# Shaping a minibinder against translation initiation factor IF-3

The starting design is a 91-residue minibinder that sets a strand and a helix against the sheet of bacterial translation initiation factor IF-3. All structures and binding effects here are computed, not measured, and may be mistaken.

Target: MELARRVGLDLVEISPNAEPPVCKVMDFGKYKYEIQKKAQEAKKKQKVVEIKEIKIRPNIAEGDYGVKLKNARKFIAEGNKVRVSLQFKGREITHNELGFAVIQKFKADMSDVAKVELEPKLEGKQIFLVIIPN

Starting design: SNVEIAELREDAPDIVTVIARVRIRDVQAFAMRVMSLVSERIPDDVEISAKLWVDGGEQYVKVTLRYPRPLSDDEKEEGMRIIINAMRESQ

In silico complex, binder last:
């Protein structure tokens, strides 16, 4: 197989010697596959961080709270970091202790499957908490 | 610029995605700032996620919005613009 400029490819001749190219072509196919497989495996080992957000209102209803908790548990089980956030609107910021109470309850309810990477923190008009899988 | 938009993607009718190449020391803090700004600017029923990775020595941040319904082209553009502006404000 002549091999740089054949079979519809613009191939440069890569085999410099004149001896048994047929056997080397078959071996080269296996070699090429092993090189591509090694590259694929190295790529799979690259660290990836994925972050999901769970948004909670200060006045969240019990049913909705349960849905948010279920979704957060799913994200943690999938290996994600979870950003739990609570946005204040208007005068809600003047009673931010209620927002902290909700976020602290959420933290406690997640404590069996997640650990805290960042404790609840007020920034601007938001409280957020970051949790990660155990 | 420390943030260069690398790709704009519409993988599904209800999803918009922006990928940026980011040259910022604390890329997770950057991503958290972006998520905070975007979250303020989108409806509560829109889901946001971020993915951070390194490829070829370059840091990348992908931010994805998933809407509860398919989007028009104008709505997709608005979602992408919200992400891009948040990224530029966060550098």
């Amino acid at each position: 197989m002549e091999l740089a400029r054949r079979v519809g490819l613009d191939l440069v001749e890569i085999s410099p010697n004149a001896e048994p190219p047929v056997c080397k072509v078959m071996d080269f196919g296996k070699y090429k596959y092993e090189i591509q497989k090694k590259a694929q495996e190295a790529k799979k080992k690259q660290k990836v961080v994925e972050i999901k957000e769970i948004k909670i209102r200060p006045n969240i209803a019990e049913g909705d709270y349960g849905v948010k908790l279920k979704n957060a548990r799913k994200f943690i089980a999938e290996g994600n970091k979870v950003r739990v956030s609570l946005q204040f609107k208007g005068r809600e910021i003047t009673h931010n202790e209620l927002g902290f109470a909700v976020i602290q309850k959420f933290k406690a309810d997640m404590s069996d499957v997640a650990k805290v990477e960042l404790e609840p923190k007020l920034e601007g008009k938001q409280i957020f908490l970051v949790i990660i899988p155990n | 610029s420390n943030v260069e938009i690398a790709e704009l993607r519409e993988d599904a009718p209800d999803i918009v995605t922006v990928i940026a190449r980011v040259r910022i020391r604390d890329v997770q803090a950057f991503a958290m700032r972006v998520m905070s700004l975007v979250s303020e600017r989108i409806p509560d029923d829109v889901e946001i996620s971020a993915k951070l990775w390194v490829d070829g020595g370059e840091q990348y941040v992908k931010v994805t919005l998933r809407y509860p319904r398919p989007l028009s082209d104008d709505e997709k553009e608005e979602g992408m613009r919200i992400i891009i502006n948040a990224m530029r404000e966060s550098q």

On the binder's third strand, I48, A50 and L52 form backbone hydrogen bonds with target E53, I51 and V49. From its first helix, M32 and M35 rest against target I51 and R83, while Q28, S36, S39 and E40 add hydrogen bonds. Each mutant is built from and compared with the working design, the best binder so far.

## M to Q at position 32, K to M at position 51

Q: Binder M32 touches target I51, R83 and V130, and K51 touches target V48. What do glutamine and methionine do?

A: Predicted binding is about unchanged. Q32 hydrogen-bonds to target R83, perhaps offsetting lost nonpolar contact, and M51 leans on target E50.

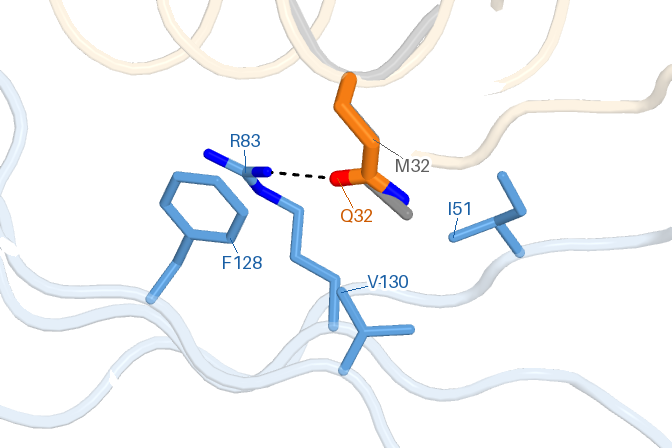
M to Q at position 32 (old side chain gray, new orange), with target I51, R83 and V130 in blue. Throughout, dashed lines are the polar contacts of just the one model drawn; the discussion ignores those that don't recur across predictions.

## S to T at position 36, A to W at position 50

Q: Binder S36 hydrogen-bonds to target Q126, and A50 pairs with target I51. Can both grow?

A: The mutations are predicted to destabilize the complex greatly. No reliable pose emerges, so crowding by tryptophan or branched threonine is only a guess.

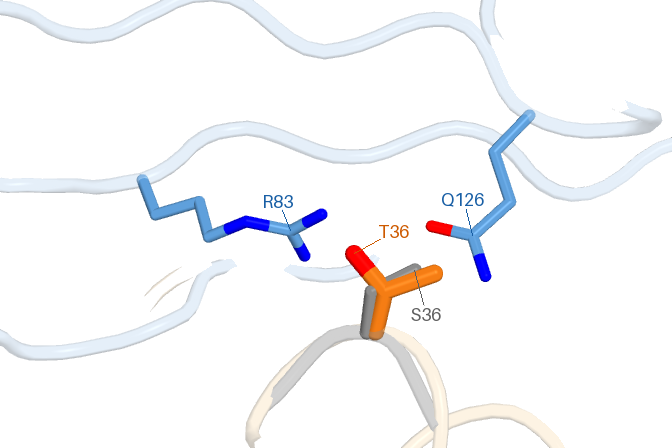
S to T at position 36, overlaid on the earlier pose beside target R83 and Q126.

## M to L at position 32, A to R at position 50

Q: Binder M32 covers target I51, R83 and V130, while A50 bonds to the target backbone. How do leucine and arginine fare?

A: Predicted binding diminishes sharply, and the binder's placement is uncertain. Arginine may bring unwelcome charge near nonpolar target I51, though leucine could contribute.

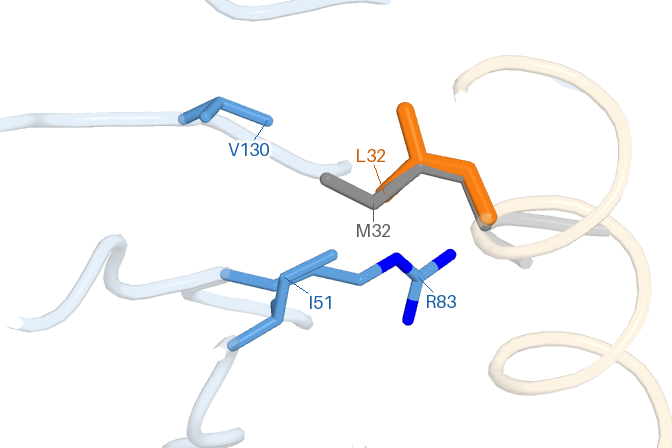
M to L at position 32, overlaid on the earlier pose beside target I51, R83 and V130.

## E to L at position 40, L to K at position 52

Q: Binder E40 hydrogen-bonds to target Q126; L52 pairs with target V49 and touches I51. What if one loses a charge and the other gains one?

A: Strong destabilization is predicted, with no dependable pose. Lysine plausibly suits the nonpolar patch poorly, but its effect is not isolated.

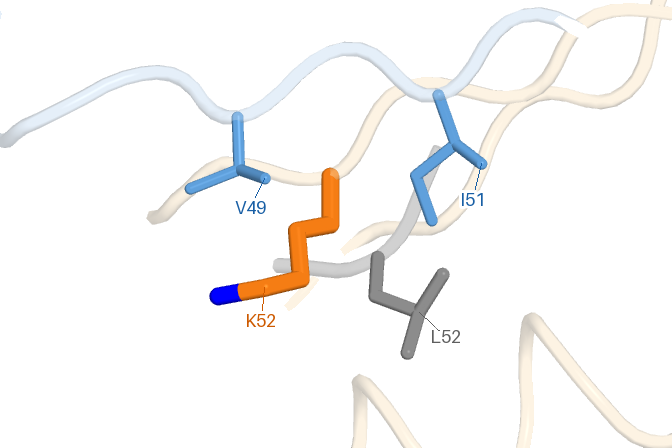
L to K at position 52, near target V49 and I51.

## K to V at position 51, L to V at position 52

Q: Binder K51 and L52 lie against target V48 and I51, respectively. What do two valines change?

A: Modelled stability stays similar. In a shifted pose, V51 meets target E50 and V52 keeps only its backbone bond to target V49. Valine's preference for strands may compensate for its shorter reach.

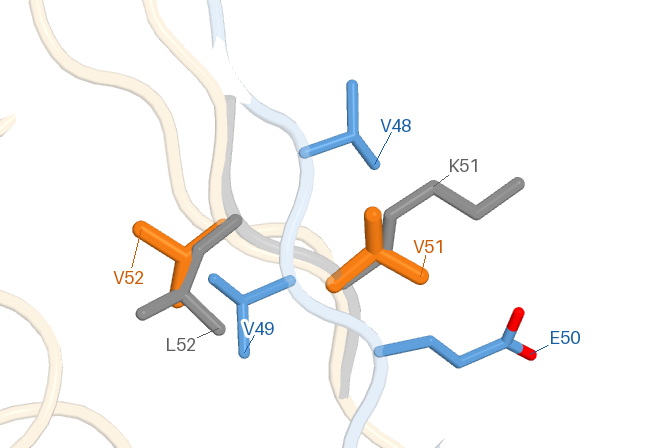
K to V at position 51 and L to V at position 52, near target V48, V49 and E50.

## A to M at position 50, L to P at position 52

Q: Binder A50 and L52 pair with target I51 and V49. What follows with methionine and proline?

A: This mutant is predicted to diminish binding severely. M50 keeps its backbone bond, but P52 loses its own and only grazes the target. Proline, lacking an amide hydrogen, is the likelier cause.

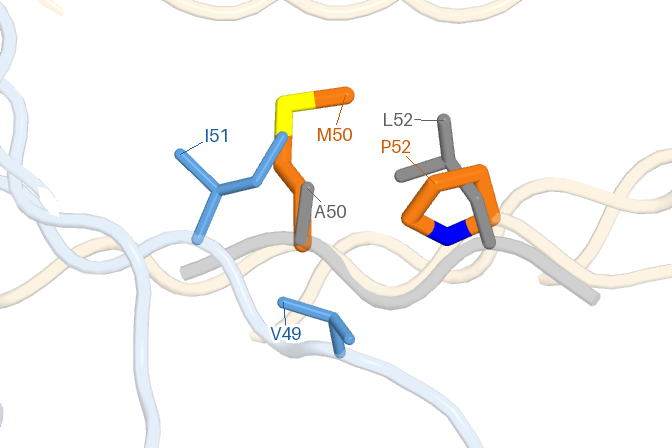
A to M at position 50 and L to P at position 52, near target V49 and I51.

## M to V at position 32, S to Y at position 39

Q: Binder M32 touches target I51, R83 and V130, and S39 hydrogen-bonds to target E53. What if the first shrinks and the second grows?

A: The complex is predicted to be far less stable. V32 touches target F128 instead. Y39 spreads over target K55, S85, Q87 and Q126, bonding to the Q87 backbone, yet these contacts apparently cannot replace the old ones.

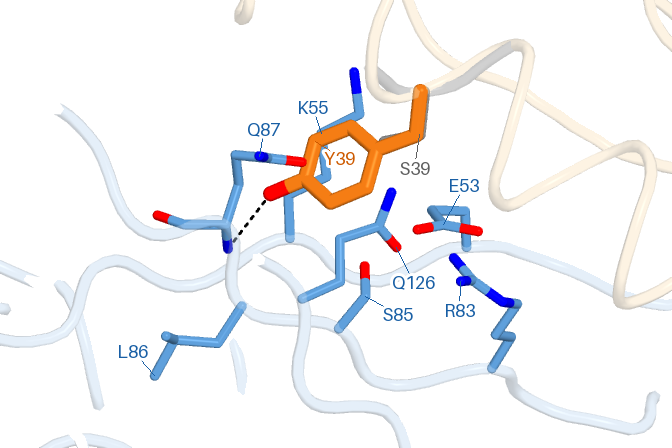
S to Y at position 39, near target E53, K55, S85 and Q87.

## I to Q at position 48, D to F at position 55

Q: Binder I48 pairs with and rests on target E53, while D55 hardly reaches target Q46. What do glutamine and phenylalanine bring?

A: Together they are predicted to stabilize the complex, and both enter the working design. Q48 adds a side-chain hydrogen bond to target E53, plausibly suiting that carboxylate better than isoleucine does. F55 meets target K38, and the shifted pose gives binder D44 a salt bridge to target K55.

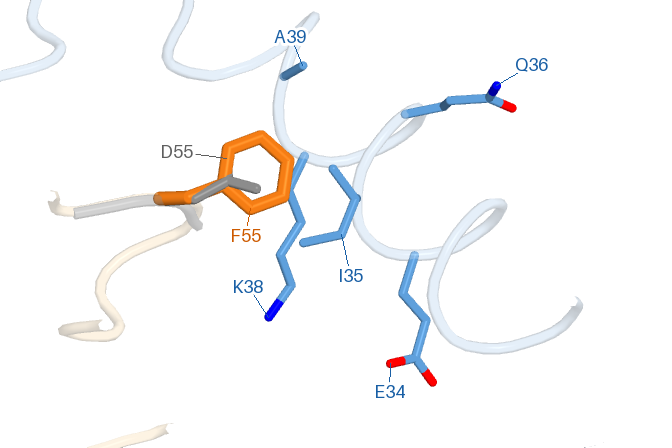
D to F at position 55, near target I35, K38 and A39.

## M to D at position 35, A to F at position 50

Q: Binder M35 lies on target I51 and R83, and A50 pairs with that same isoleucine. How do aspartate and phenylalanine compare?

A: Expected binding falls steeply, and no trustworthy pose remains. Burying an acid and accommodating a ring could both be costly.

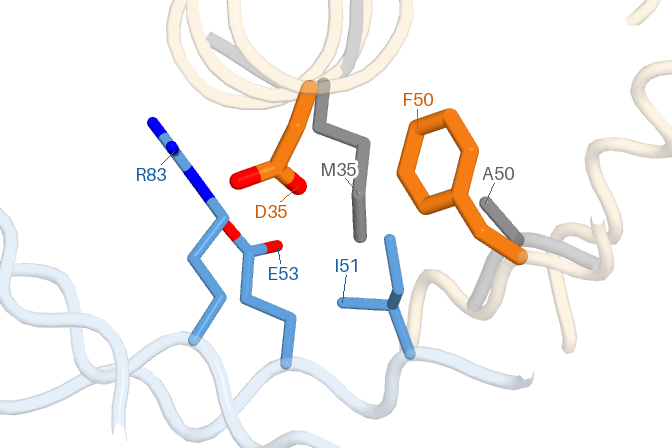
M to D at position 35 and A to F at position 50, overlaid on the earlier pose beside target I51, E53 and R83.

## S to M at position 49, L to Y at position 52

Q: Binder S49 touches target K52, and L52 now has just its backbone bond to target V49. What do larger residues do?

A: They are predicted to diminish binding. M49 reaches target E50 and K52, and Y52 covers target V49 and I51. The pose shifts and binder Q28 loses packing against target K81, suggesting that bulk disturbs the fit elsewhere.

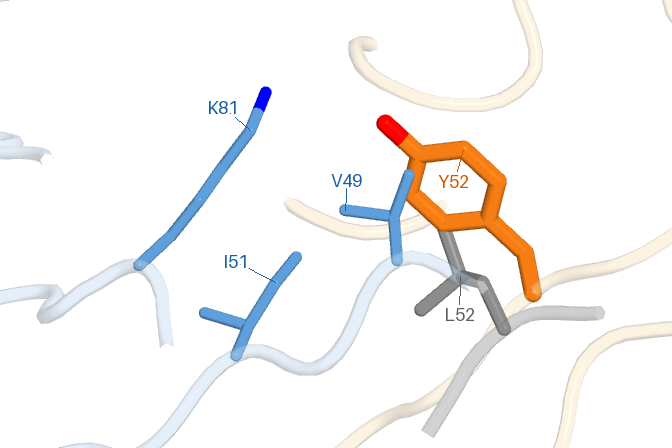
L to Y at position 52, near target V49, I51 and K81.

## A to L at position 50, F to I at position 55

Q: Binder A50 pairs with target I51, and F55 leans on target K38. Do leucine and isoleucine matter?

A: Predicted binding holds steady. L50 retains the backbone bond and I55 merely brushes target A42, so the ring seems dispensable.

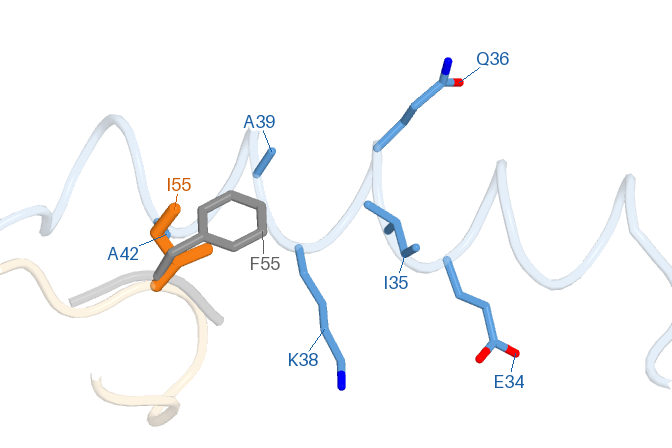
F to I at position 55, near target K38 and A42.

## L to F at position 52, W to Y at position 53

Q: Binder L52 pairs with target V49, and W53 rests on target V48. What about phenylalanine and tyrosine?

A: The pair is predicted to destabilize the complex. Y53 keeps that contact, while F52 presses on target V49 and I51 as the pose shifts. As with tyrosine, a ring at position 52 may be too bulky.

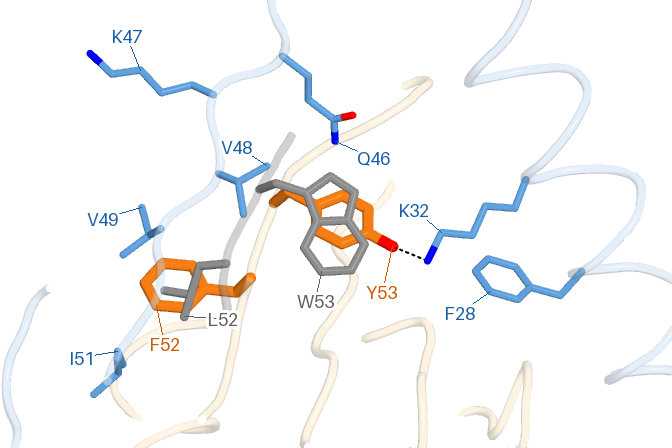
L to F at position 52 and W to Y at position 53, near target V48, V49 and I51.

## S to G at position 36, F to E at position 55

Q: Binder S36 hydrogen-bonds to target R83 and Q126, and F55 touches target K38. What happens with glycine and glutamate?

A: They are predicted to boost binding, and both join the working design. G36 keeps the backbone bond to target Q126, E55 lies against target K43, and the shifted pose lets binder K51 form a salt bridge with target E50. Glycine may let the helix settle, and glutamate may suit this lysine-rich stretch; neither is tested alone.

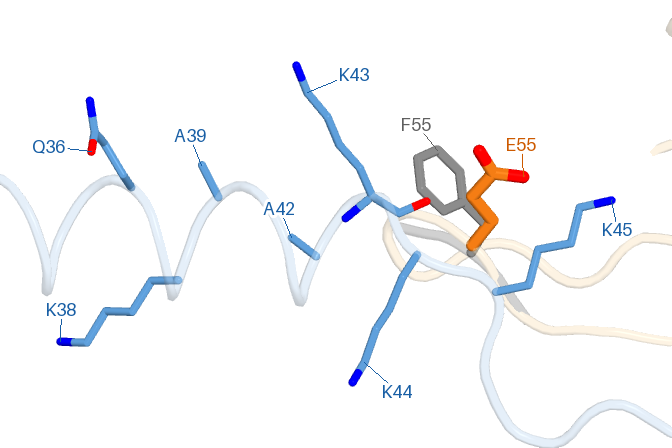
F to E at position 55, near target K38, K43 and K45.

## E to S at position 40, A to K at position 50

Q: Binder E40 now only skims target Q87 and Q126, while A50 pairs with target I51. How do serine and lysine fare?

A: Computed binding diminishes. S40 stays peripheral and K50 keeps the backbone bond in a shifted pose. The contacts offer no clear explanation, though charge near target I51 is again suspect.

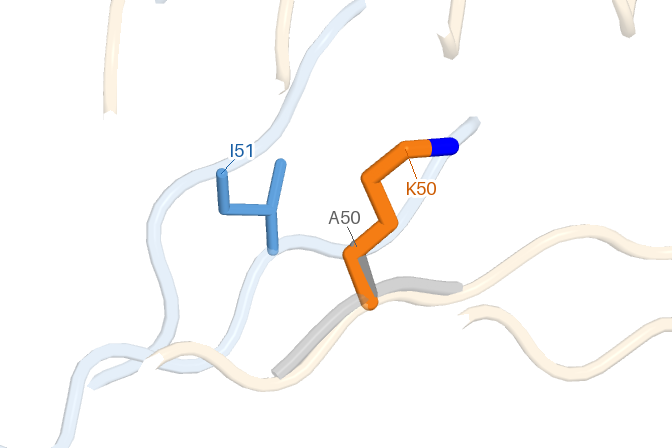
A to K at position 50, near target I51.

## S to W at position 39, W to E at position 53

Q: Binder S39 hydrogen-bonds to target E53, and W53 covers target K45 and V48. What if one gains a ring and the other becomes acidic?

A: A large loss of stability is predicted. W39 contacts target K55, S85, L86, Q87 and Q126 but lacks serine's hydrogen bond. Binder E53 touches only target V48, and binder K51 loses its salt bridge. Either mutation could be responsible.

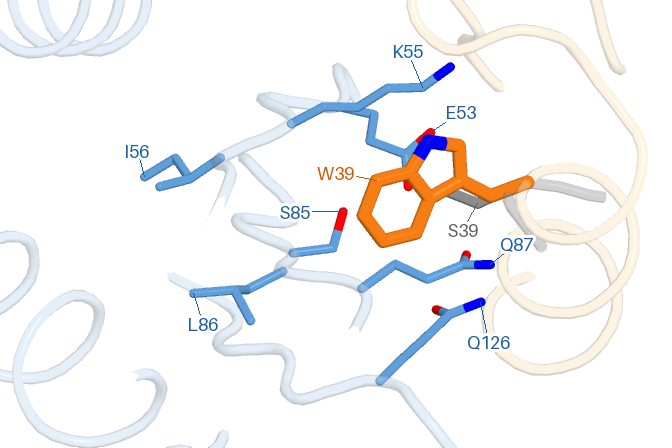
S to W at position 39, near target E53, K55, S85 and Q87.

## M to Q at position 35, K to R at position 51

Q: Binder M35 touches target I51 and R83; K51 bridges to target E50, near V48 and K45. What do glutamine and arginine change?

A: This mutant is predicted to diminish binding. R51 preserves lysine's contacts, and Q35 even adds a hydrogen bond to the backbone of target I51. The contacts do not explain the loss, though burying a polar amide may cost more than that bond returns.

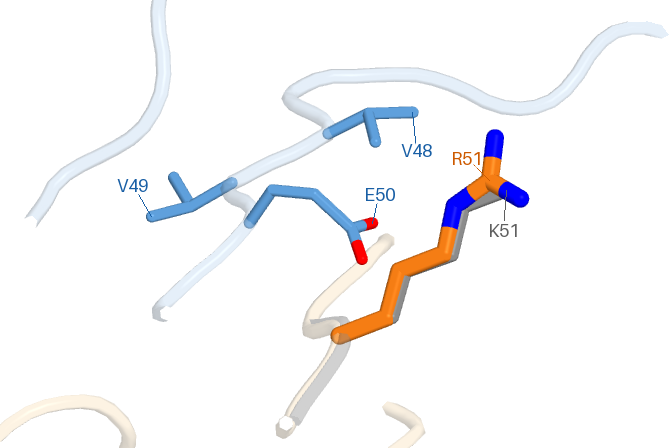
K to R at position 51, near target V48, V49 and E50.

## D to E at position 44, E to Q at position 55

Q: Binder D44 forms salt bridges with target K55 and K89, and E55 touches target K43. What if one acid lengthens and the other turns neutral?

A: Little changes in predicted stability. E44 bridges to target R57 and K89, apparently an even trade. Q55 hydrogen-bonds to the backbone of target K43, suggesting that position 55 needs no charge.

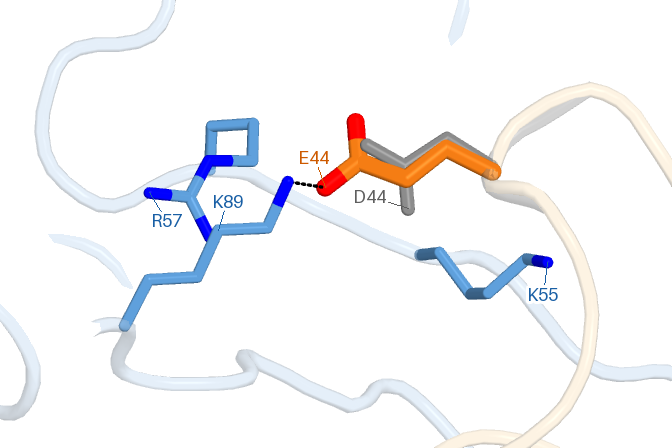
D to E at position 44, near target K55, R57 and K89.

## Q to S at position 48, A to V at position 50

Q: Binder Q48 bonds to target E53 through backbone and side chain, and A50 pairs with target I51. How do serine and valine compare?

A: Expected binding is much the same. S48 and V50 preserve those bonds, so a short polar residue seems sufficient at position 48.

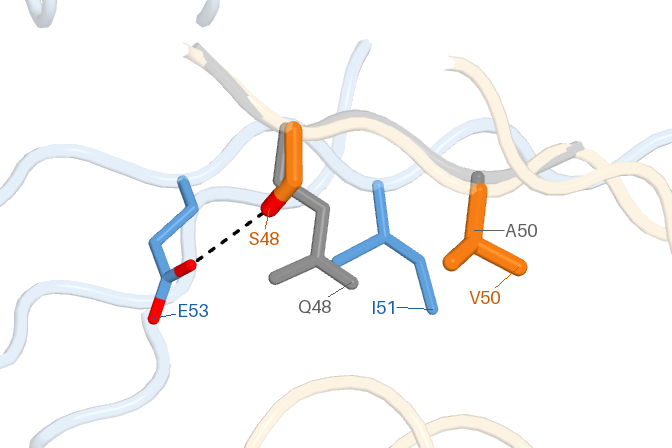
Q to S at position 48 and A to V at position 50, near target I51 and E53.

## D to S at position 44, V to E at position 46

Q: Binder D44 bridges to target K55 and K89, while V46 scarcely meets target K55. What if the loop's acid moves?

A: The predicted effect is roughly neutral. Both new residues only graze target K55. The lost salt bridges may be worth little, or binder Q28 may compensate through new contacts with target K81 and E117.

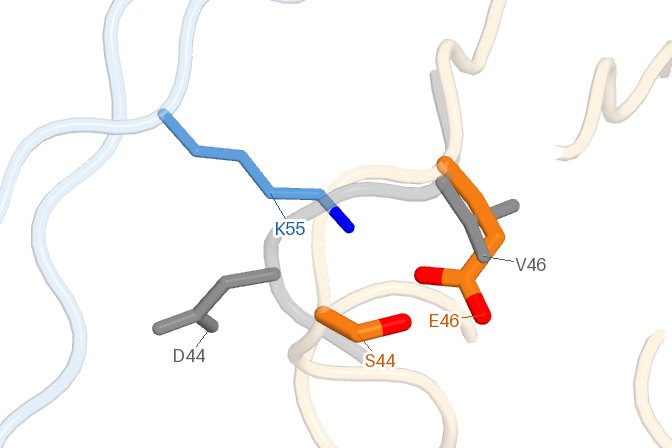
D to S at position 44 and V to E at position 46, near target K55.

## The final design and what the target favors

Best design overall: SNVEIAELREDAPDIVTVIARVRIRDVQAFAMRVMGLVSERIPDDVEQSAKLWVEGGEQYVKVTLRYPRPLSDDEKEEGMRIIINAMRESQ

It carries S to G at position 36, I to Q at position 48 and D to E at position 55, and is predicted to bind far better than the start, with a confidently modelled interface.

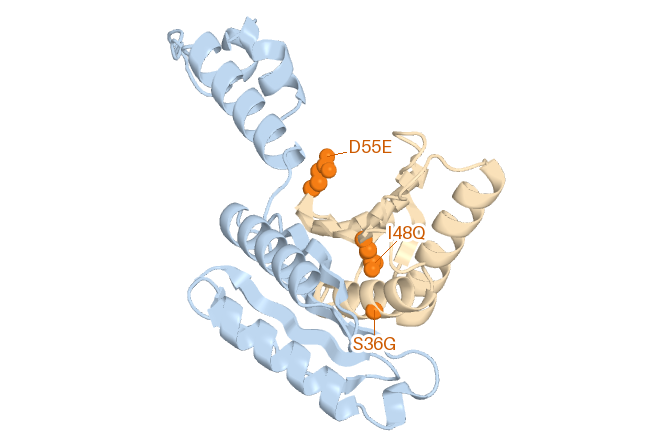
The final complex, target pale blue and binder pale orange, with side chains that differ from the start as orange spheres.

The predictions favor an unbroken binder strand, with positions 48, 50 and 52 pairing with target E53, I51 and V49. Position 48 suits a hydrogen-bonding residue such as glutamine or serine, position 50 alanine, valine or leucine, and position 52 leucine or valine. On the binder helix, they favor methionine at 35, methionine or glutamine at 32, and small residues at 36 and 39, such as glycine and serine. Binder positions 44, 51 and 55 are more forgiving.

Because the mutations come in pairs, individual blame is inferred. Still, the predictions argue against rings at binder positions 39, 50 and 52, positive charge at 50 or 52, polar residues at 35, and proline in the pairing strand.